Researcher: The target is the addiction module toxin RelE: MYEIIISEKLSKKLIKLRKKNILQFNAIFKKAEEIQIDPQRYKNLRYPLNNLKRVHIDSHFVLLYSVDEETKTIILEDFIHHDFAY

The starting nanobody, numbered sequentially along its chain, is: QVQLQESGGGLVQPGGSLRLSCAASGFTFSEYFMYWVRQAPEKGLEWVSTIFDDGDLTYYKDSVKGRFTVSRDNAKNTLYLQMNSLKPEDAAQYYCARGYSDRGAFKYRGQGTQVTVSS

All structures and binding effects discussed here are predicted by computation, not measured in a laboratory.

The first candidate is F52Y, in CDR2, where the binder's Phe52 rests against the target's Ile6, Phe25 and Phe29. What is the expected effect on binding?

Modeller: Likely much impaired relative to the start, which remains the working design. The variant has no reliably predicted placement. The added hydroxyl may be costly to bury among those nonpolar side chains.

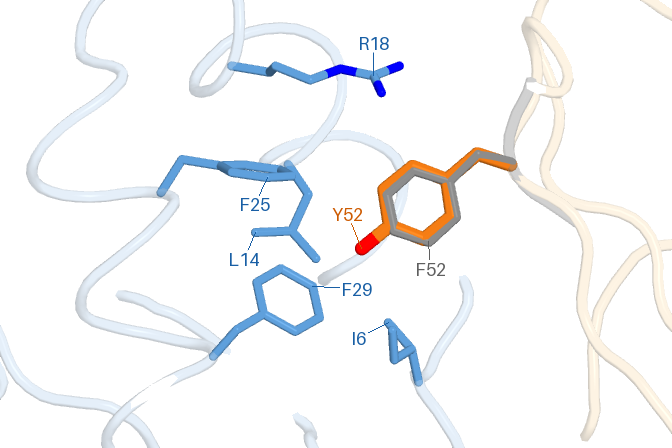
F52Y overlaid on the earlier pose, with the old side chain gray, the new one orange, and target residues including Ile6, Phe25 and Phe29 blue. Each close-up shows one of several predicted models, with close polar atoms joined by dashes; a bond that most other predictions lack is treated as absent in the text.

Researcher: Take E31Q with Y100F. Glu31 in CDR1 grazes target Ile15, while Tyr100 in CDR3 lies against target Ile5 and Ile75 and shares a backbone hydrogen bond with Glu8. Does the pair compromise recognition?

Modeller: Yes, predicted recognition is severely compromised. No dependable binding geometry emerges, so contacts offer no explanation, and neither the lost charge nor the lost hydroxyl can be singled out.

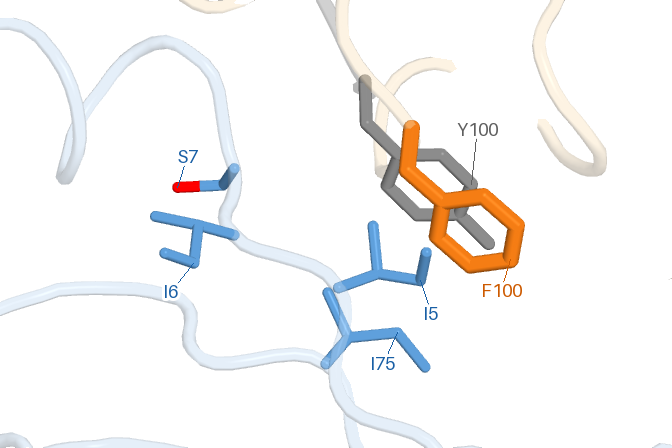
Y100F beside target Ile5, Ile6, Ser7 and Ile75.

Researcher: E31R with F52Y changes the light contact with target Ile15 and the ring facing target Ile6, Phe25 and Phe29. Is the target held more firmly?

Modeller: No, far less firmly in the prediction, with no trustworthy pose. F52Y already does comparable damage alone, so this says little about arginine at binder position 31.

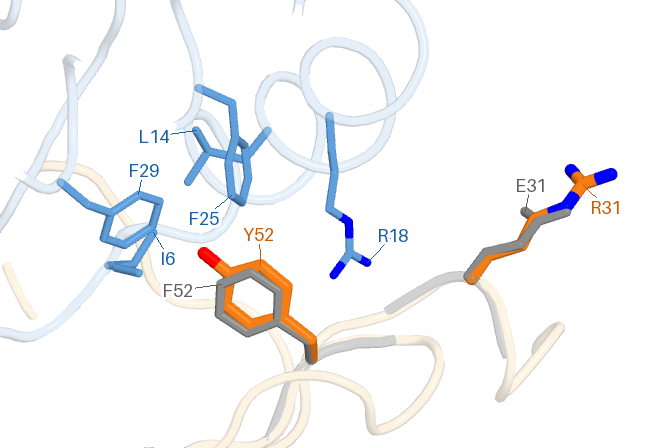
F52Y and E31R overlaid on the earlier pose, with target Ile6, Phe25 and Phe29.

Researcher: The binder's Tyr59, in CDR2, leans on target Phe29. Is Y59M harmful or helpful?

Modeller: Helpful, by the prediction, and Y59M enters the working design. Met59 meets Ile4 on a target strand instead. A flexible, nonpolar chain may fit that surface more easily than a rigid ring.

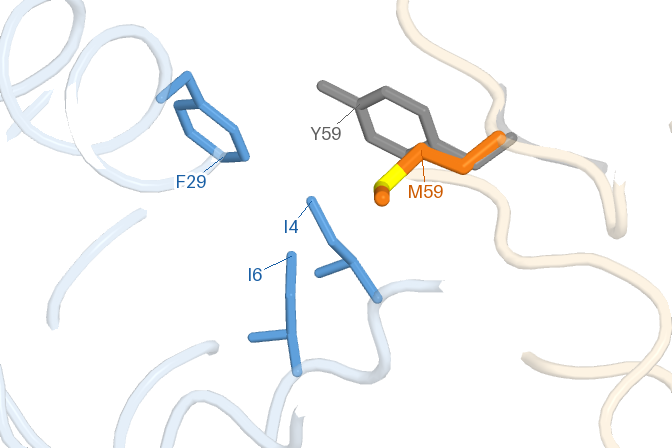
Y59M with target Ile4, Ile6 and Phe29.

Researcher: Phe33 in CDR1 sits among target Ile6, Ser11, Leu14 and Ile15. Is the F33W candidate tighter or looser than the working design?

Modeller: Much looser, as modelled, and it cannot be placed with confidence. Tryptophan is probably too bulky for this spot between the target's strand and helix.

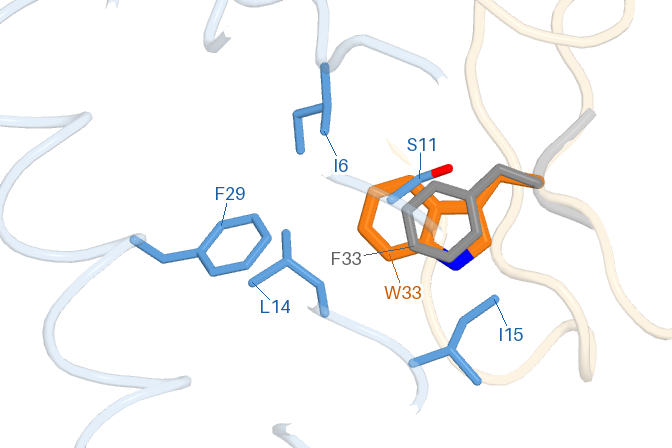
F33W among target Ile6, Ser11, Leu14, Ile15 and Phe29.

Researcher: F33T replaces that same ring, with its contacts to the target's strand and helix. What binding outcome is expected?

Modeller: Likely impaired. Thr33 only brushes target Ser11 and Ile15. Binder Phe52 picks up target Leu14 and binder Leu57 picks up target Phe29, but these gains apparently cannot replace the ring's broad nonpolar surface.

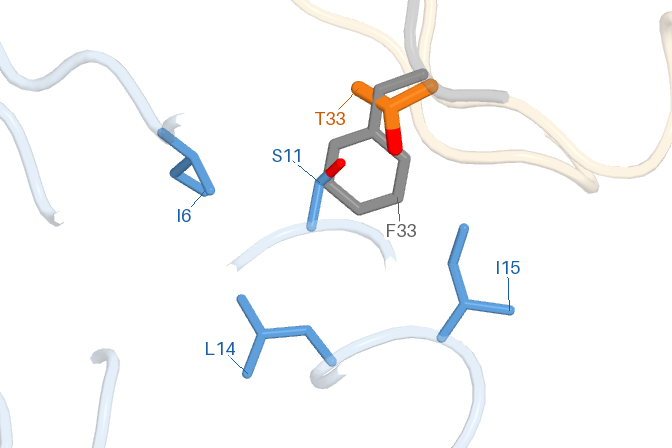
F33T with target Ile6, Ser11, Leu14 and Ile15.

Researcher: Consider Y32W with F52E. Tyr32 in CDR1 touches target Glu8 and Lys12, hydrogen bonding to the latter, and binder Phe52 faces target Ile6, Phe25 and Phe29. Does recognition suffer?

Modeller: Yes, it is predicted to suffer greatly, and no convincing pose remains. A carboxylate in a hydrophobic patch is a plausible cause, although the tryptophan's effect cannot be separated from it.

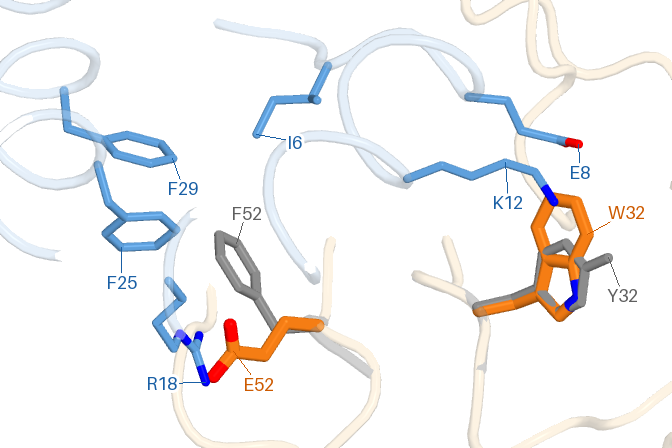
F52E and Y32W overlaid on the earlier pose, with target Glu8, Lys12, Phe25 and Phe29.

Researcher: Does F33N, replacing the ring against target Ile6, Ser11, Leu14 and Ile15, leave the target bound more firmly?

Modeller: No, the computed hold is far weaker, and the binder's placement is uncertain. A small polar amide presumably covers little of this mostly greasy surface and is costly to pull out of water.

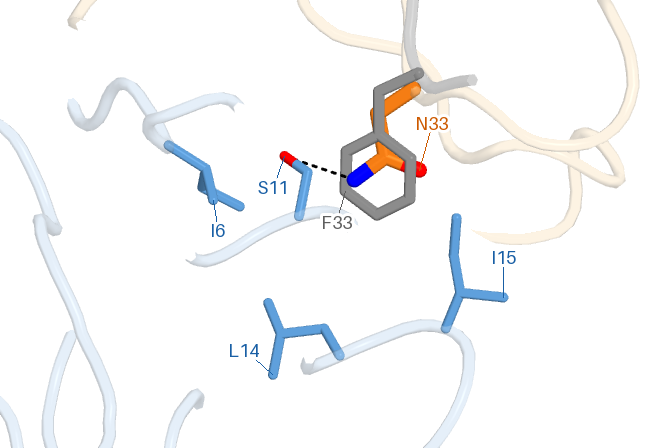
F33N beside target Ile6, Ser11, Leu14 and Ile15.

Researcher: Asp53 in CDR2 contacts target Ile15. Is D53I harmful or helpful?

Modeller: Harmful, according to the model. Ile53 still contacts Ile15, but neighbouring binder Asp54 loses its salt bridge to target Arg18. The extra hydrophobicity seems not to repay the disturbance to the loop's polar contacts.

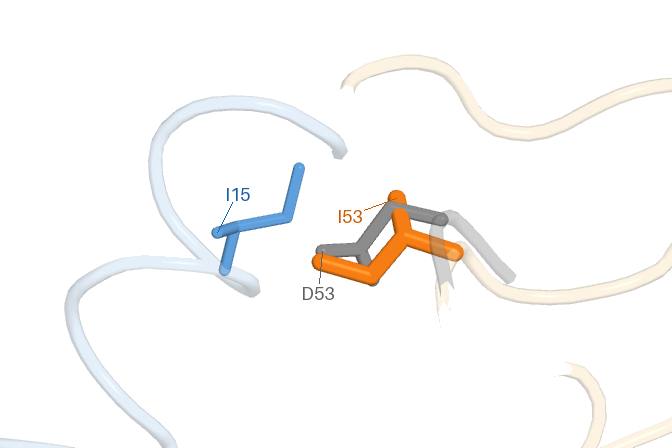
D53I next to target Ile15.

Researcher: Y32L comes with G99D. Binder Tyr32 engages target Glu8 and Lys12, while Gly99 in CDR3 hardly reaches Glu8. Is this candidate tighter or looser?

Modeller: Predicted looser. Leu32 gives up the tyrosine's contacts and merely skims target Ile15, while Asp99 presses against the like-charged target Glu8. Lost contacts and repulsion could both contribute.

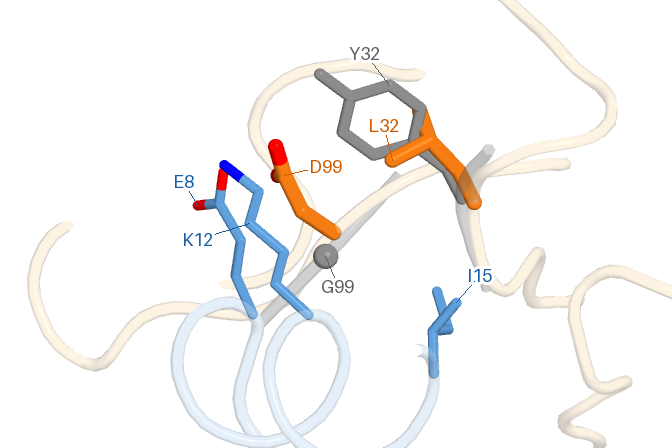
Y32L and G99D with target Glu8, Lys12 and Ile15.

Researcher: What is the expected outcome of G99P alone, at the glycine that grazes target Glu8?

Modeller: Binding is predicted to be impaired. Pro99 does settle against Glu8, and binder Tyr35 gains contact with target Ile5, so the contacts don't explain the decline. The loop may need glycine's flexibility or small size.

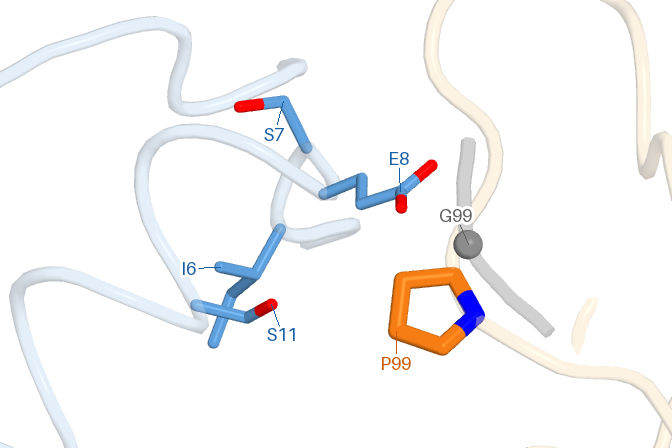
G99P near target Ile6, Ser7, Glu8 and Ser11.

Researcher: Tyr35 in CDR1 hydrogen bonds to the backbone of target Ile6. Does Y35I compromise recognition?

Modeller: Yes, modelled recognition declines, so the working design still carries only Y59M. Ile35 makes no lasting target contact. The missing bond may matter, or a branched hydrophobic side chain may sit poorly here.

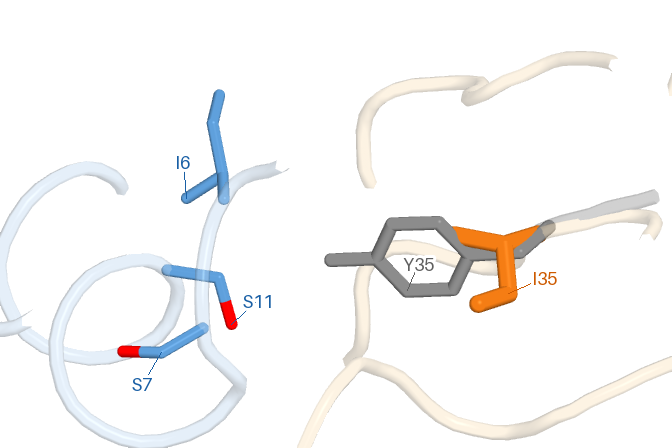
Y35I with target Ile6, Ser7 and Ser11.

Researcher: D54N and L57I are both in CDR2, where Asp54 forms a salt bridge with target Arg18 and Leu57 rests on target Phe25. Is the target bound more firmly?

Modeller: Yes, more firmly in the prediction, and both substitutions join Y59M in the working design. Asn54 hydrogen bonds to Arg18 and Ile57 stays on Phe25, though binder Tyr32 no longer packs against target Lys12. A neutral amide might ease charge crowding in this acidic loop, or isoleucine might fit better, but neither can take the credit alone.

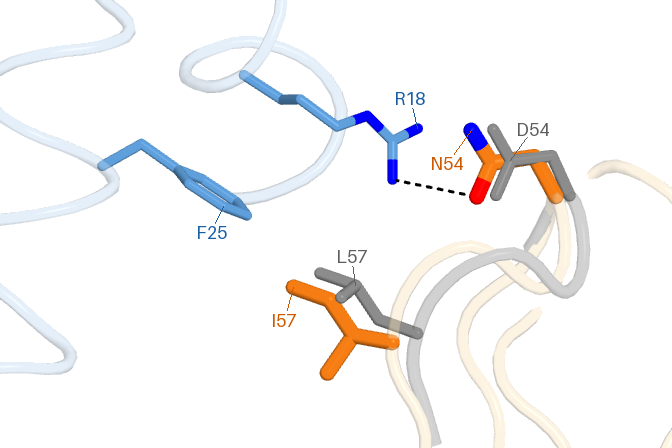
L57I and D54N with target Arg18 and Phe25.

Researcher: Binder Phe33 now touches target Ile6, Ser11 and Ile15, and binder Asn54 bonds to target Arg18. Is F33H with N54E harmful or helpful?

Modeller: Very harmful, as computed, with no credible pose to inspect. Histidine's polarity may suit the patch poorly, in line with the other replacements of Phe33, but the glutamate could also contribute.

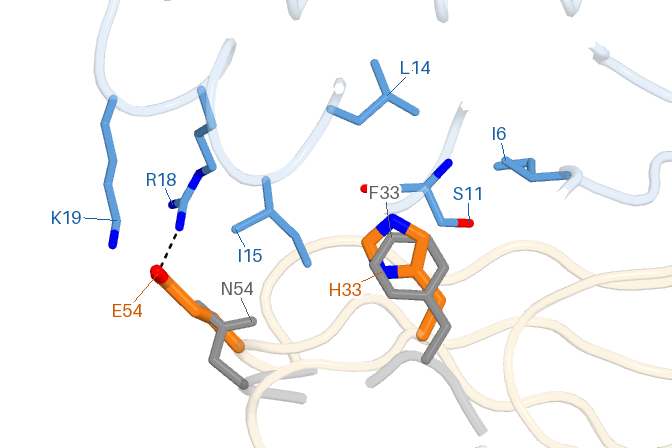
F33H and N54E with target Ile6, Ser11, Ile15, Arg18 and Lys19.

Researcher: Arg103 in CDR3 lies against target Asp68 and Ile75. Does R103Y make a tighter or a looser binder?

Modeller: Neither; predicted affinity is about the same, and the working design keeps arginine. Tyr103 has no persistent target contact, which suggests that the arginine's contacts add little.

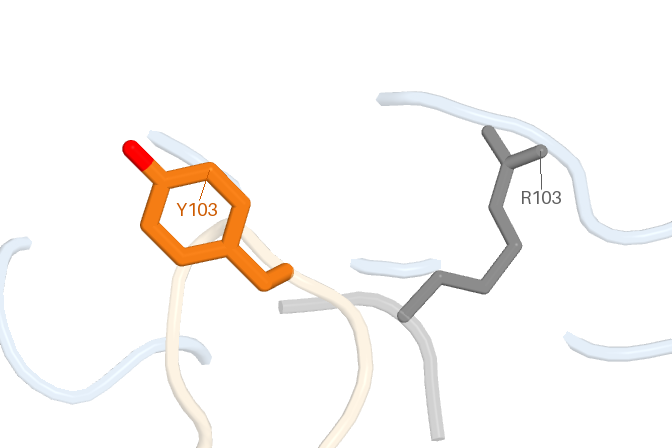
R103Y with the old binder overlaid on the new pose and no target residue close enough to draw.

Researcher: Take D53T with R103H. Binder Asp53 touches target Ile15 and now forms a salt bridge with Arg18, while binder Arg103 meets target Asp68 and Ile75. What is expected?

Modeller: Greatly impaired binding is expected. Thr53 keeps Ile15 but lacks the salt bridge, binder Asn54 loses its bond to Arg18, and His103 makes no stable contact. Since position 103 tolerates tyrosine, the weakened hold on Arg18 is the likelier cause, though this pair doesn't isolate it.

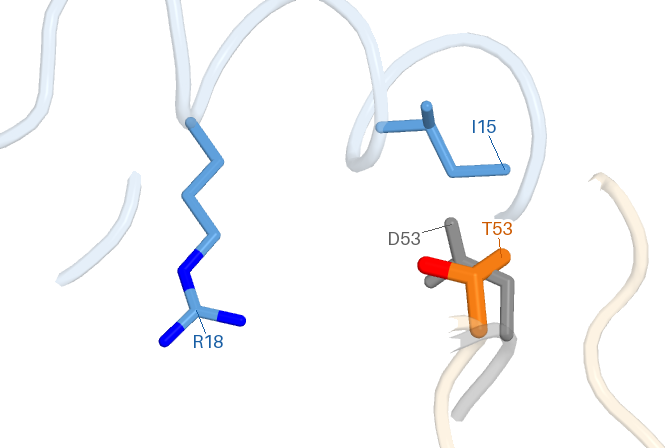
D53T beside target Ile15 and Arg18.

Researcher: Does F33I, replacing the ring on target Ile6, Ser11 and Ile15, compromise recognition?

Modeller: Yes, predicted recognition is poorer. Ile33 retains only Ser11, although binder Phe52 gains target Leu14 and binder Ile57 gains target Phe29. Hydrophobicity alone appears insufficient here; phenylalanine's reach and flat shape probably matter too.

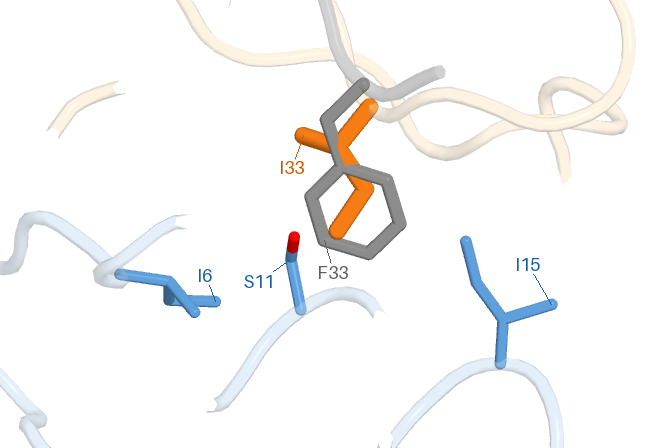
F33I with target Ile6, Ser11 and Ile15.

Researcher: Y35N replaces the binder tyrosine that hydrogen bonds to the backbone of target Ile6. Does it leave the target held more firmly?

Modeller: Yes, far more firmly by the prediction, and Y35N joins the working design. Asn35 has no consistent target contact, so the contacts don't explain the gain. Isoleucine loses the same bond and fares worse, albeit in an earlier working design. Perhaps a small polar residue better supports the binder's own structure around this position.

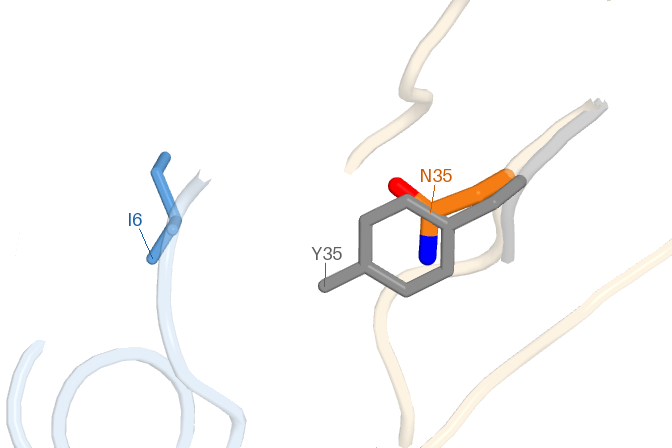
Y35N near target Ile6.

Researcher: Arg98 in CDR3 lies along target Glu8 and forms a salt bridge with it. Is R98A harmful or helpful?

Modeller: Harmful, in the model, so arginine stays. Ala98 loses steady contact with the target, binder Gly99 loses its backbone hydrogen bond to Glu8, and binder Met59 comes off target Ile6. Glu8 finds a hydrogen bond with binder Tyr32 and a salt bridge with binder Lys107, but these seem an incomplete replacement.

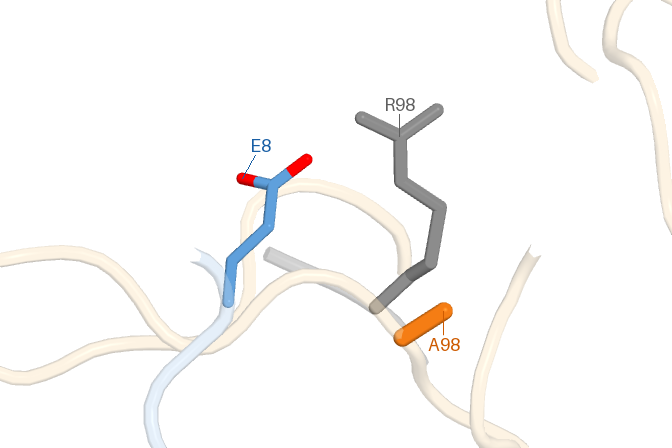
R98A beside target Glu8.

Researcher: Which design is best overall?

Modeller: The one carrying Y35N, D54N, L57I and Y59M. It is predicted to bind far better than the start, with a confidently modelled interface. Its sequence is: QVQLQESGGGLVQPGGSLRLSCAASGFTFSEYFMNWVRQAPEKGLEWVSTIFDNGDITMYKDSVKGRFTVSRDNAKNTLYLQMNSLKPEDAAQYYCARGYSDRGAFKYRGQGTQVTVSS

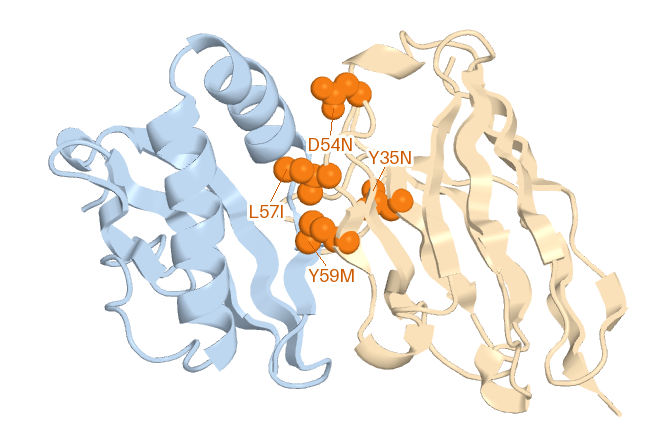
The whole final complex, with the target pale blue, the binder pale orange and the side chains that differ from the start as orange spheres.

Researcher: What does this target want from a binder?

Modeller: The predictions favor a hydrophobic centre built on two binder phenylalanines: Phe33 against target Ile6, Ser11, Leu14 and Ile15, and Phe52 against target Ile6, Phe25 and Phe29. Nonpolar side chains flank them, with binder Ile57 on target Phe25 and the flexible Met59 on target Ile4 and Ile6.

They also favor polar partners for two target charges. Arg18 takes salt bridges from binder Asp53 and Asp56 and a hydrogen bond from Asn54. Glu8 takes a salt bridge from binder Arg98 and backbone hydrogen bonds from Gly99 and Tyr100. Framework Trp47 and Lys61 meet the target strand around Glu3, though no candidate tests them. At binder position 35, asparagine is preferred to tyrosine or isoleucine despite making no steady contact.

The predictions argue against larger, smaller or more polar replacements for binder Phe33, a hydroxyl or probably a charge at 52, removing the charge at 53 or 98, and proline or probably an acid at 99. Extra contacts elsewhere do not appear to make up for a poorer fit at the centre or a weaker hold on the target's Arg18 and Glu8.